The starting design was a 72-residue minibinder modelled against N-alpha-acetyltransferase 40 from Araneoidea.

Starting binder: EEDDDGILRVDLIFNVVYDEDGEEIGRLIFTFEFPDDDDEEDEEEFLARAMKKLDKAFDSDGIIDILRRKLF

Target: MESFYNKSDWGWEDNFKLKELTDKDARFLIVRDSTDKIVGFSHFRFDMESNYPILYCYELQIENAIQRKGVGKHLMSILTLIAYKFKLVKILLTVFKDNTAGLNFYRNSLHFGRDESCPYDEEGKCYLILRKSIDKAEISNIKC

All structures and binding changes described here were computed, not measured.

The binder's first strand paired with a target strand, binder Arg9, Asp11 and Ile13 forming backbone hydrogen bonds with target Arg32, Ile30 and Phe28. Between them, binder Val10 and Leu12 met hydrophobic side chains. The binder's first helix lay along the target helix running through Lys73 and Lys85, while its second helix, with Phe14 and Phe58, gathered around target Phe86. Each round applied replacements to the best design so far, the incumbent.

## Round 1: R9F and D65E

Binder Arg9 paired with target Arg32, and Asp65, in the binder's second helix, grazed target Lys87. Scored against the target, variant R9F/D65E showed no change in predicted affinity and was not kept. Phe9 retained the backbone bond, which needs no particular side chain, and Glu65 found no stable partner.

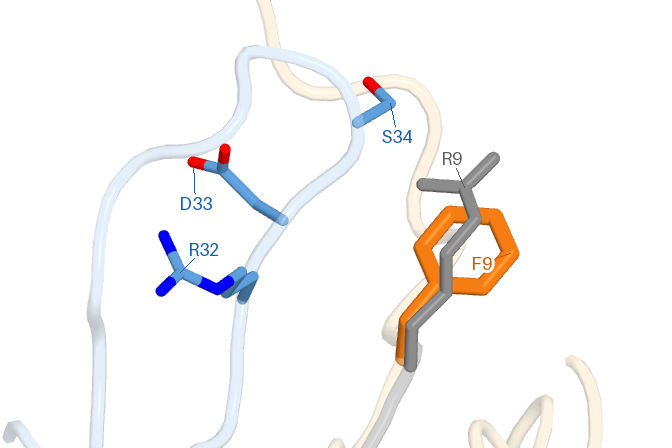
R9F beside target Arg32, Asp33 and Ser34, with the old side chain gray, the new one orange and target residues blue. Here and below, any dashes link polar atoms that lie close in one sampled model; the discussion ignores those that don't recur across predictions.

## Round 2: D5K and R68M

Binder loop residue Asp5 brushed target Ser34, while second-helix Arg68 lay against target Phe86 and hydrogen-bonded to its backbone. D5K with R68M left the modelled interaction undisturbed, and the incumbent stayed. Lys5 made no lasting contact. Met68 lost the hydrogen bond but still covered Phe86, suggesting that packing was enough there.

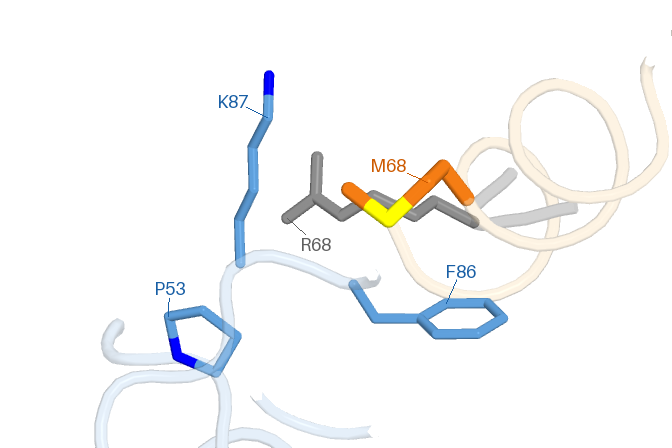
R68M near target Pro53, Phe86 and Lys87.

## Round 3: D65E

D65E alone lengthened the binder acid that skimmed target Lys87. Predicted binding remained comparable, and the replacement was dropped. Glu65 again had no steady contact, as might be expected at the edge of an interface.

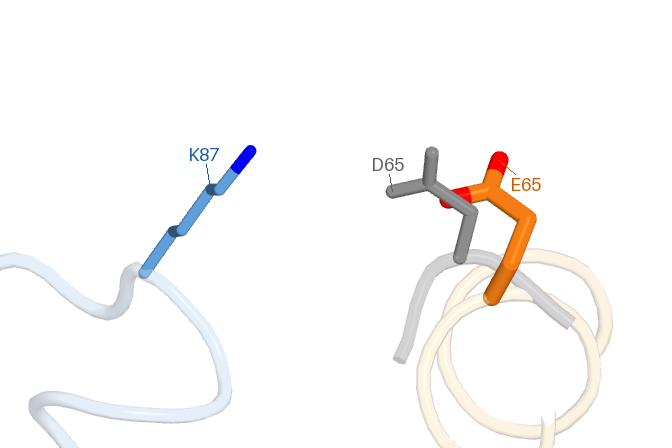
D65E beside target Lys87.

## Round 4: F14L

Phe14, on the binder's first strand, nestled against target Phe46 and Phe86 and made a backbone hydrogen bond to target Arg27. Variant F14L had essentially unchanged computed affinity and was not adopted. Leucine kept the bond and the Phe46 contact but no longer reached Phe86. A smaller hydrophobic group apparently sufficed in this setting.

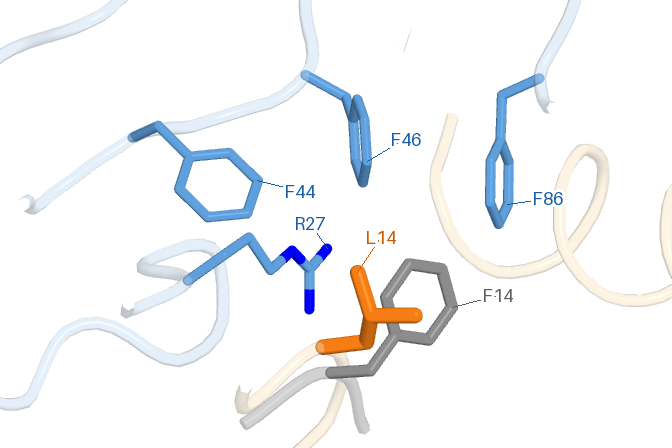
F14L among target Arg27, Phe44, Phe46 and Phe86.

## Round 5: D3H and D5H

In the binder's opening loop, Asp3 made a backbone hydrogen bond to target Ser34, which Asp5 only grazed. The predicted interaction was unaffected by D3H and D5H, so the incumbent stood. Neither histidine settled on the target, implying that the original contacts had contributed little.

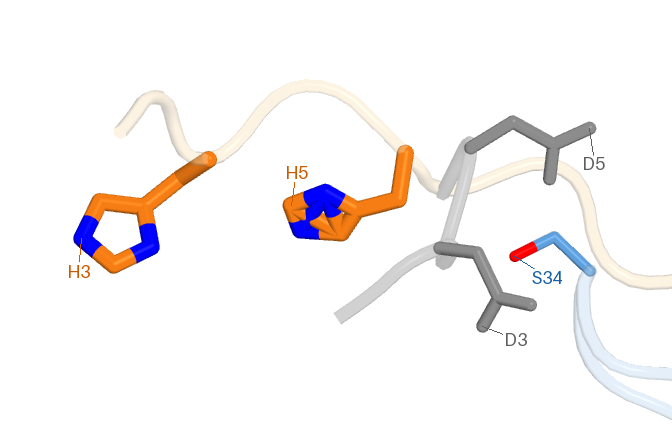
D3H and D5H near target Ser34, with the old binder laid onto the new pose.

## Round 6: F32V and F34W

On the binder's second strand, Phe32 touched target Ile78, and Phe34 touched target Val71 and His74. Modelled binding after F32V and F34W stayed comparable, and neither was retained. Trp34 kept both partners, while Val32 lost contact. Either the ring at position 32 was dispensable or other changes made up for it.

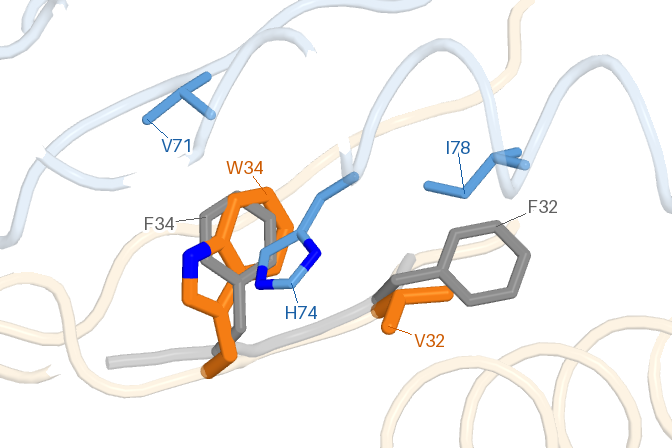
F32V and F34W with target Val71, His74 and Ile78.

## Round 7: E2Y

Glu2, in the binder's opening loop, had no stable target contact. Variant E2Y gave no appreciable change in predicted affinity and was set aside. Tyrosine found no partner either, probably because this end of the chain was loosely held.

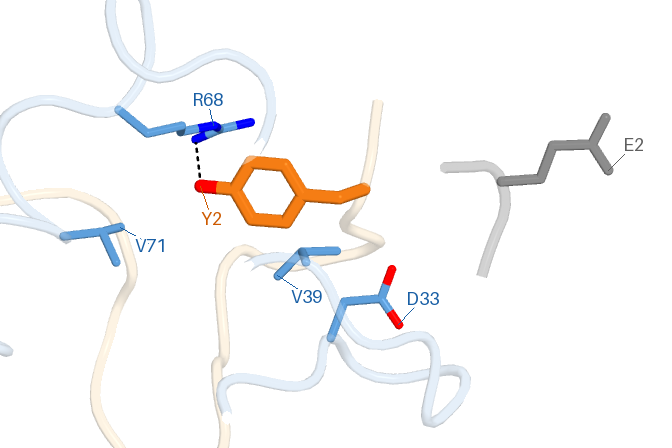
E2Y with target Asp33, Val39, Arg68 and Val71, the old binder overlaid on the new pose.

## Round 8: D11M

Binder Asp11 paired with the backbone of target Ile30 and formed a salt bridge with target Arg32. D11M left the computed interaction much as it was, and the incumbent remained. Methionine preserved the pairing without the bridge. Salt bridges at a surface compete with water, which may explain why this one was expendable.

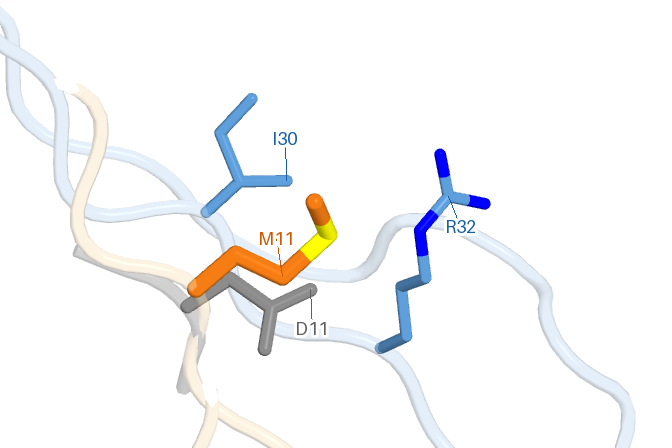
D11M beside target Ile30 and Arg32.

## Round 9: V16N and E43L

Binder loop residue Val16 had no steady partner. Glu43, in the first helix, leaned on target Lys73 and hydrogen-bonded to target His74 and Ser77. Predicted binding improved after V16N and E43L, and this variant became the incumbent.

Asn16 now rested against target Lys24, whereas Leu43 only skimmed the three old partners. Binder Ile7 gained a backbone bond with target Ser34, and binder Ile13 packed against target Phe28. The benefit may have come from better seating of the strand or from removing the charge at position 43, but neither replacement was tested alone.

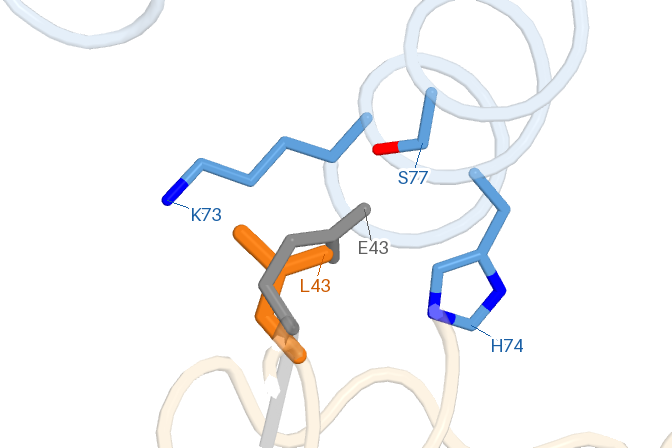
E43L facing target Lys73, His74 and Ser77.

## Round 10: I13W and E40W

Besides pairing with the target strand, binder Ile13 lay against target Phe28 and Ile30. Binder loop residue Glu40 had no regular contact. Variant I13W/E40W showed a loss in predicted affinity and was discarded. Trp13 kept the backbone bond but lost the side-chain packing, and Trp40 engaged nothing. The bulky indole plausibly fitted the strand less well than branched isoleucine, although E40W may have contributed.

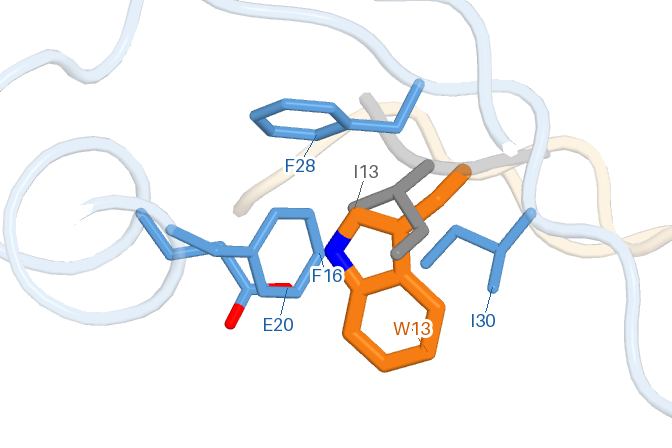
I13W with target Phe16, Glu20, Phe28 and Ile30.

## Round 11: D11V and L12M

On the binder's first strand, Asp11 bonded to target Ile30 and Arg32, and Leu12 sat among target Leu29, Phe44 and Ile82. D11V and L12M together undermined the modelled interaction and were not kept. Val11 lost the salt bridge, and Met12 lost Phe44. Since the bridge had been dispensable in round 8, poorer packing at position 12 seemed likelier, though valine's own effect was not isolated.

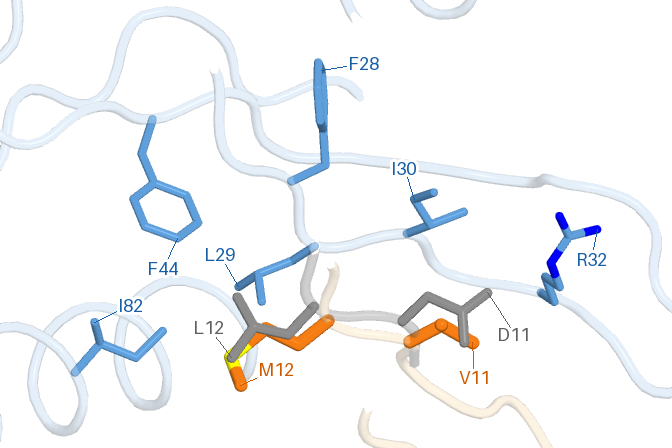
D11V and L12M with target Leu29, Ile30, Arg32, Phe44 and Ile82.

## Round 12: F14L and L71H

Binder Phe14 touched target Arg27, Phe46 and Phe86, and second-helix Leu71 shared the first two. Computed binding deteriorated after F14L and L71H, leaving the incumbent in place. Leu14 retained only target Arg27, while His71 hydrogen-bonded to that arginine and touched target Asp25 and Phe46. F14L had been tolerated in the starting design, so the cost may have come from a polar histidine beside the aromatic patch, or from altering both positions at once.

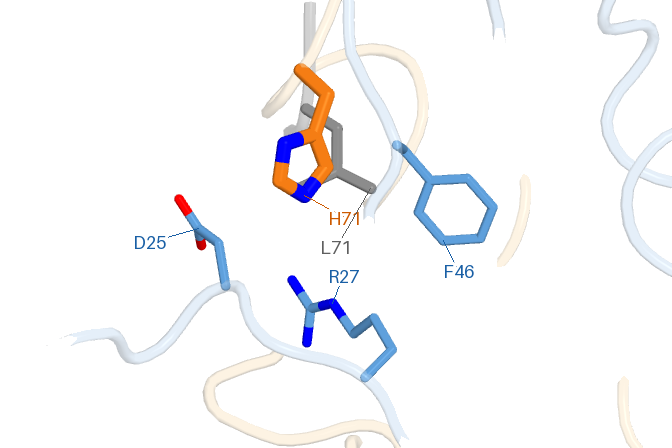
L71H beside target Asp25, Arg27 and Phe46.

## Round 13: M51K

Met51, in the binder's first helix, contacted target Leu81, Tyr84 and Lys143. Variant M51K brought a gain in predicted affinity and became the incumbent. Lys51 kept Leu81 and traded the others for target Ile139, Ile142 and Cys144. Lysine's long hydrocarbon stem can lie on hydrophobic residues while its charged tip stays solvated, which probably suited this site near the target's C-terminus.

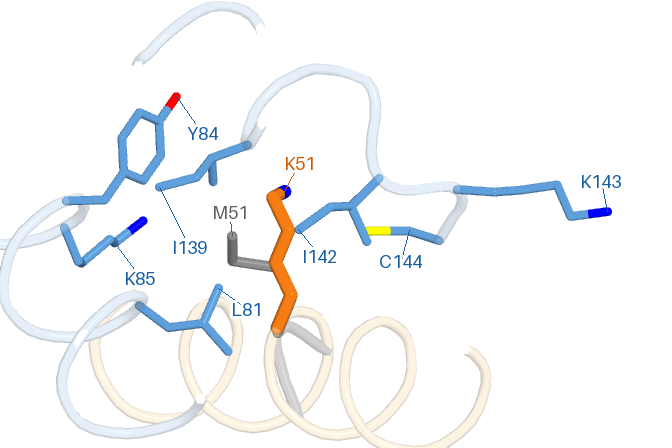
M51K among target Leu81, Tyr84, Ile139, Ile142, Lys143 and Cys144.

## Round 14: N16P and K51Q

Binder Asn16 rested on target Lys24, and Lys51 spanned target Leu81, Ile139, Ile142 and Cys144. N16P with K51Q severely undermined the predicted interaction, and both were rejected. Pro16 scarcely reached Lys24, and Gln51 held only Leu81. The shorter glutamine seemingly fell short of the C-terminal segment, and proline may have constrained the loop. Their shares could not be separated.

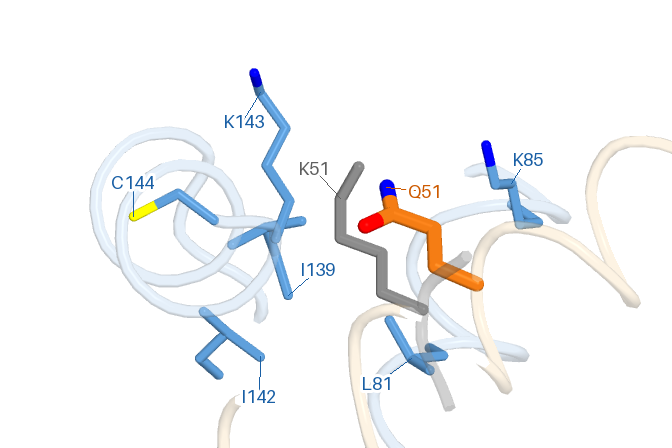
K51Q with target Leu81, Ile139, Ile142 and Cys144.

## Round 15: L43Q and L47A

In the binder's first helix, Leu43 now touched target Lys73, and Leu47 touched target Leu81 and Ile142. Modelled binding improved after L43Q and L47A, and both were carried forward. Gln43 kept Lys73 and added a hydrogen bond to target His74, while Ala47 retained only Ile142. Binder Asp38 also gained a salt bridge with target Arg68. A neutral amide may have suited this polar site by bonding without glutamate's charge, though the smaller alanine could also have helped.

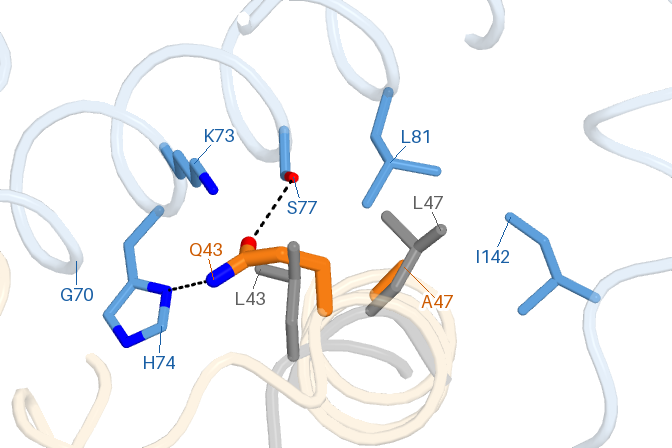
L43Q and L47A with target Lys73, His74, Leu81 and Ile142.

## Round 16: D37T and Q43L

Binder loop residue Asp37 grazed target His74, to which Gln43 hydrogen-bonded while leaning on target Lys73. Variant D37T/Q43L lost computed affinity and was dropped. Thr37 had no stable contact, Leu43 touched His74 without bonding, and the bridge from binder Asp38 disappeared. This fitted a preference for glutamine at position 43, although the loop had also lost a charge.

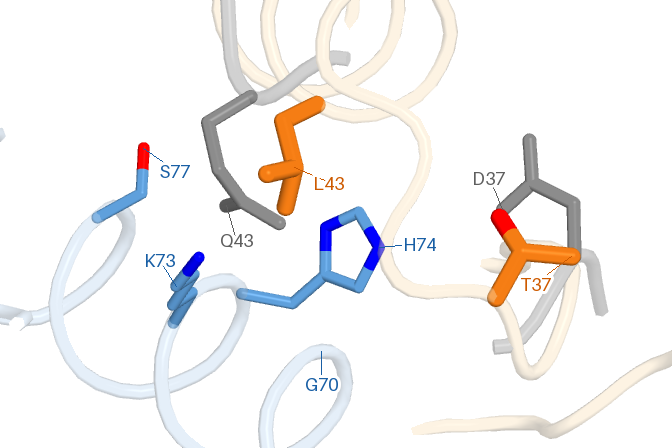
Q43L and D37T near target Gly70, Lys73, His74 and Ser77.

## Round 17: D36A and L67I

Binder loop residue Asp36 formed a salt bridge with target Arg68, and second-helix Leu67 lay on target Phe86. D36A and L67I weakened the predicted interaction, so the incumbent stayed. Ile67 still met Phe86, but target Arg68 lost its bridges to both binder positions 36 and 38. The lost charge pairing was the likelier cause, though isoleucine's shape may have mattered.

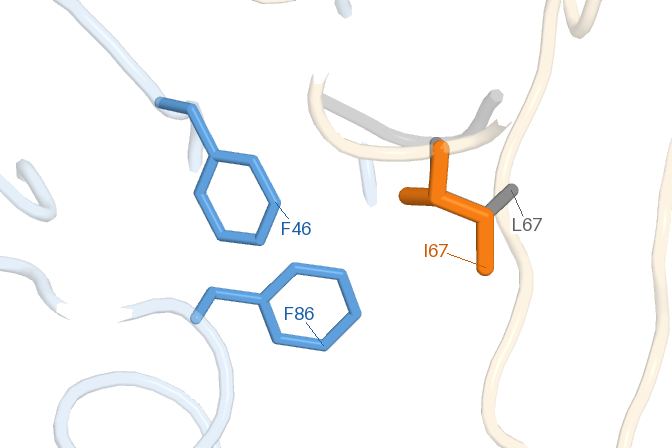
L67I beside target Phe46 and Phe86.

## Round 18: R27Q and E41H

In the binder's loops, Arg27 formed a salt bridge with target Glu20, and Glu41 had no steady partner. Expected binding after R27Q and E41H remained comparable, and neither was adopted. Neither new residue held on to the target, suggesting that this bridge added little.

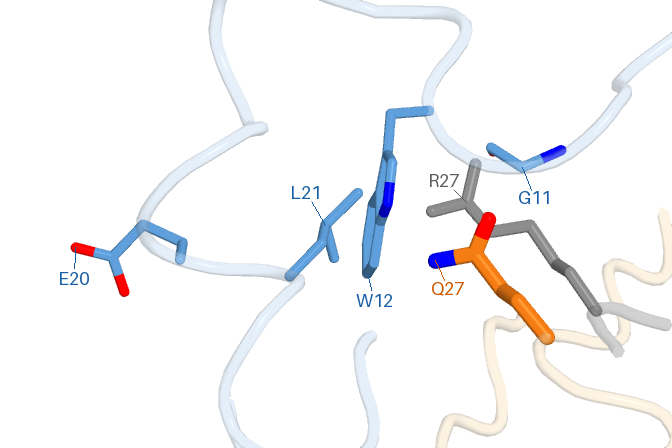
R27Q near target Gly11, Trp12, Glu20 and Leu21.

## The resulting design

The best design was the incumbent from round 15: EEDDDGILRVDLIFNNVYDEDGEEIGRLIFTFEFPDDDDEEDQEEFAARAKKKLDKAFDSDGIIDILRRKLF

It differed from the start by V16N, E43Q, L47A and M51K. Its predicted binding was far better, and its interface was modelled with confidence.

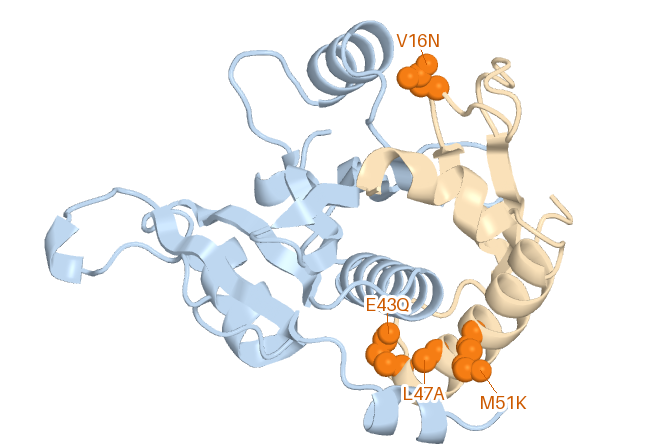
The final complex, with the target pale blue, the binder pale orange and side chains that differ from the start as orange spheres.

## What the predictions favored

The predictions favored a binder strand paired with target Phe28 through Ser34, using the backbone at binder positions 7, 9, 11 and 13. Positions 9 and 11 each tolerated another side chain, while hydrophobic Leu12 and Ile13 were best left alone. Binder Phe14, Phe58, Ile64, Leu67 and Leu71 supplied nonpolar cover for target Phe46 and Phe86.

On the first helix, the clearest preference was for a long lysine at position 51, reaching target Leu81, Ile139 and Ile142. Paired replacements also supported a neutral, hydrogen-bonding Gln43, a small Ala47, a polar loop residue in Asn16, and loop acids at positions 36 and 38 facing target Arg68.

The changes to avoid, each seen only in a pair that lowered predicted binding, were chiefly methionine at binder position 12, tryptophan at 13, proline at 16, glutamine at 51, histidine at 71, a return to leucine at 43, and removal of the acid at 36.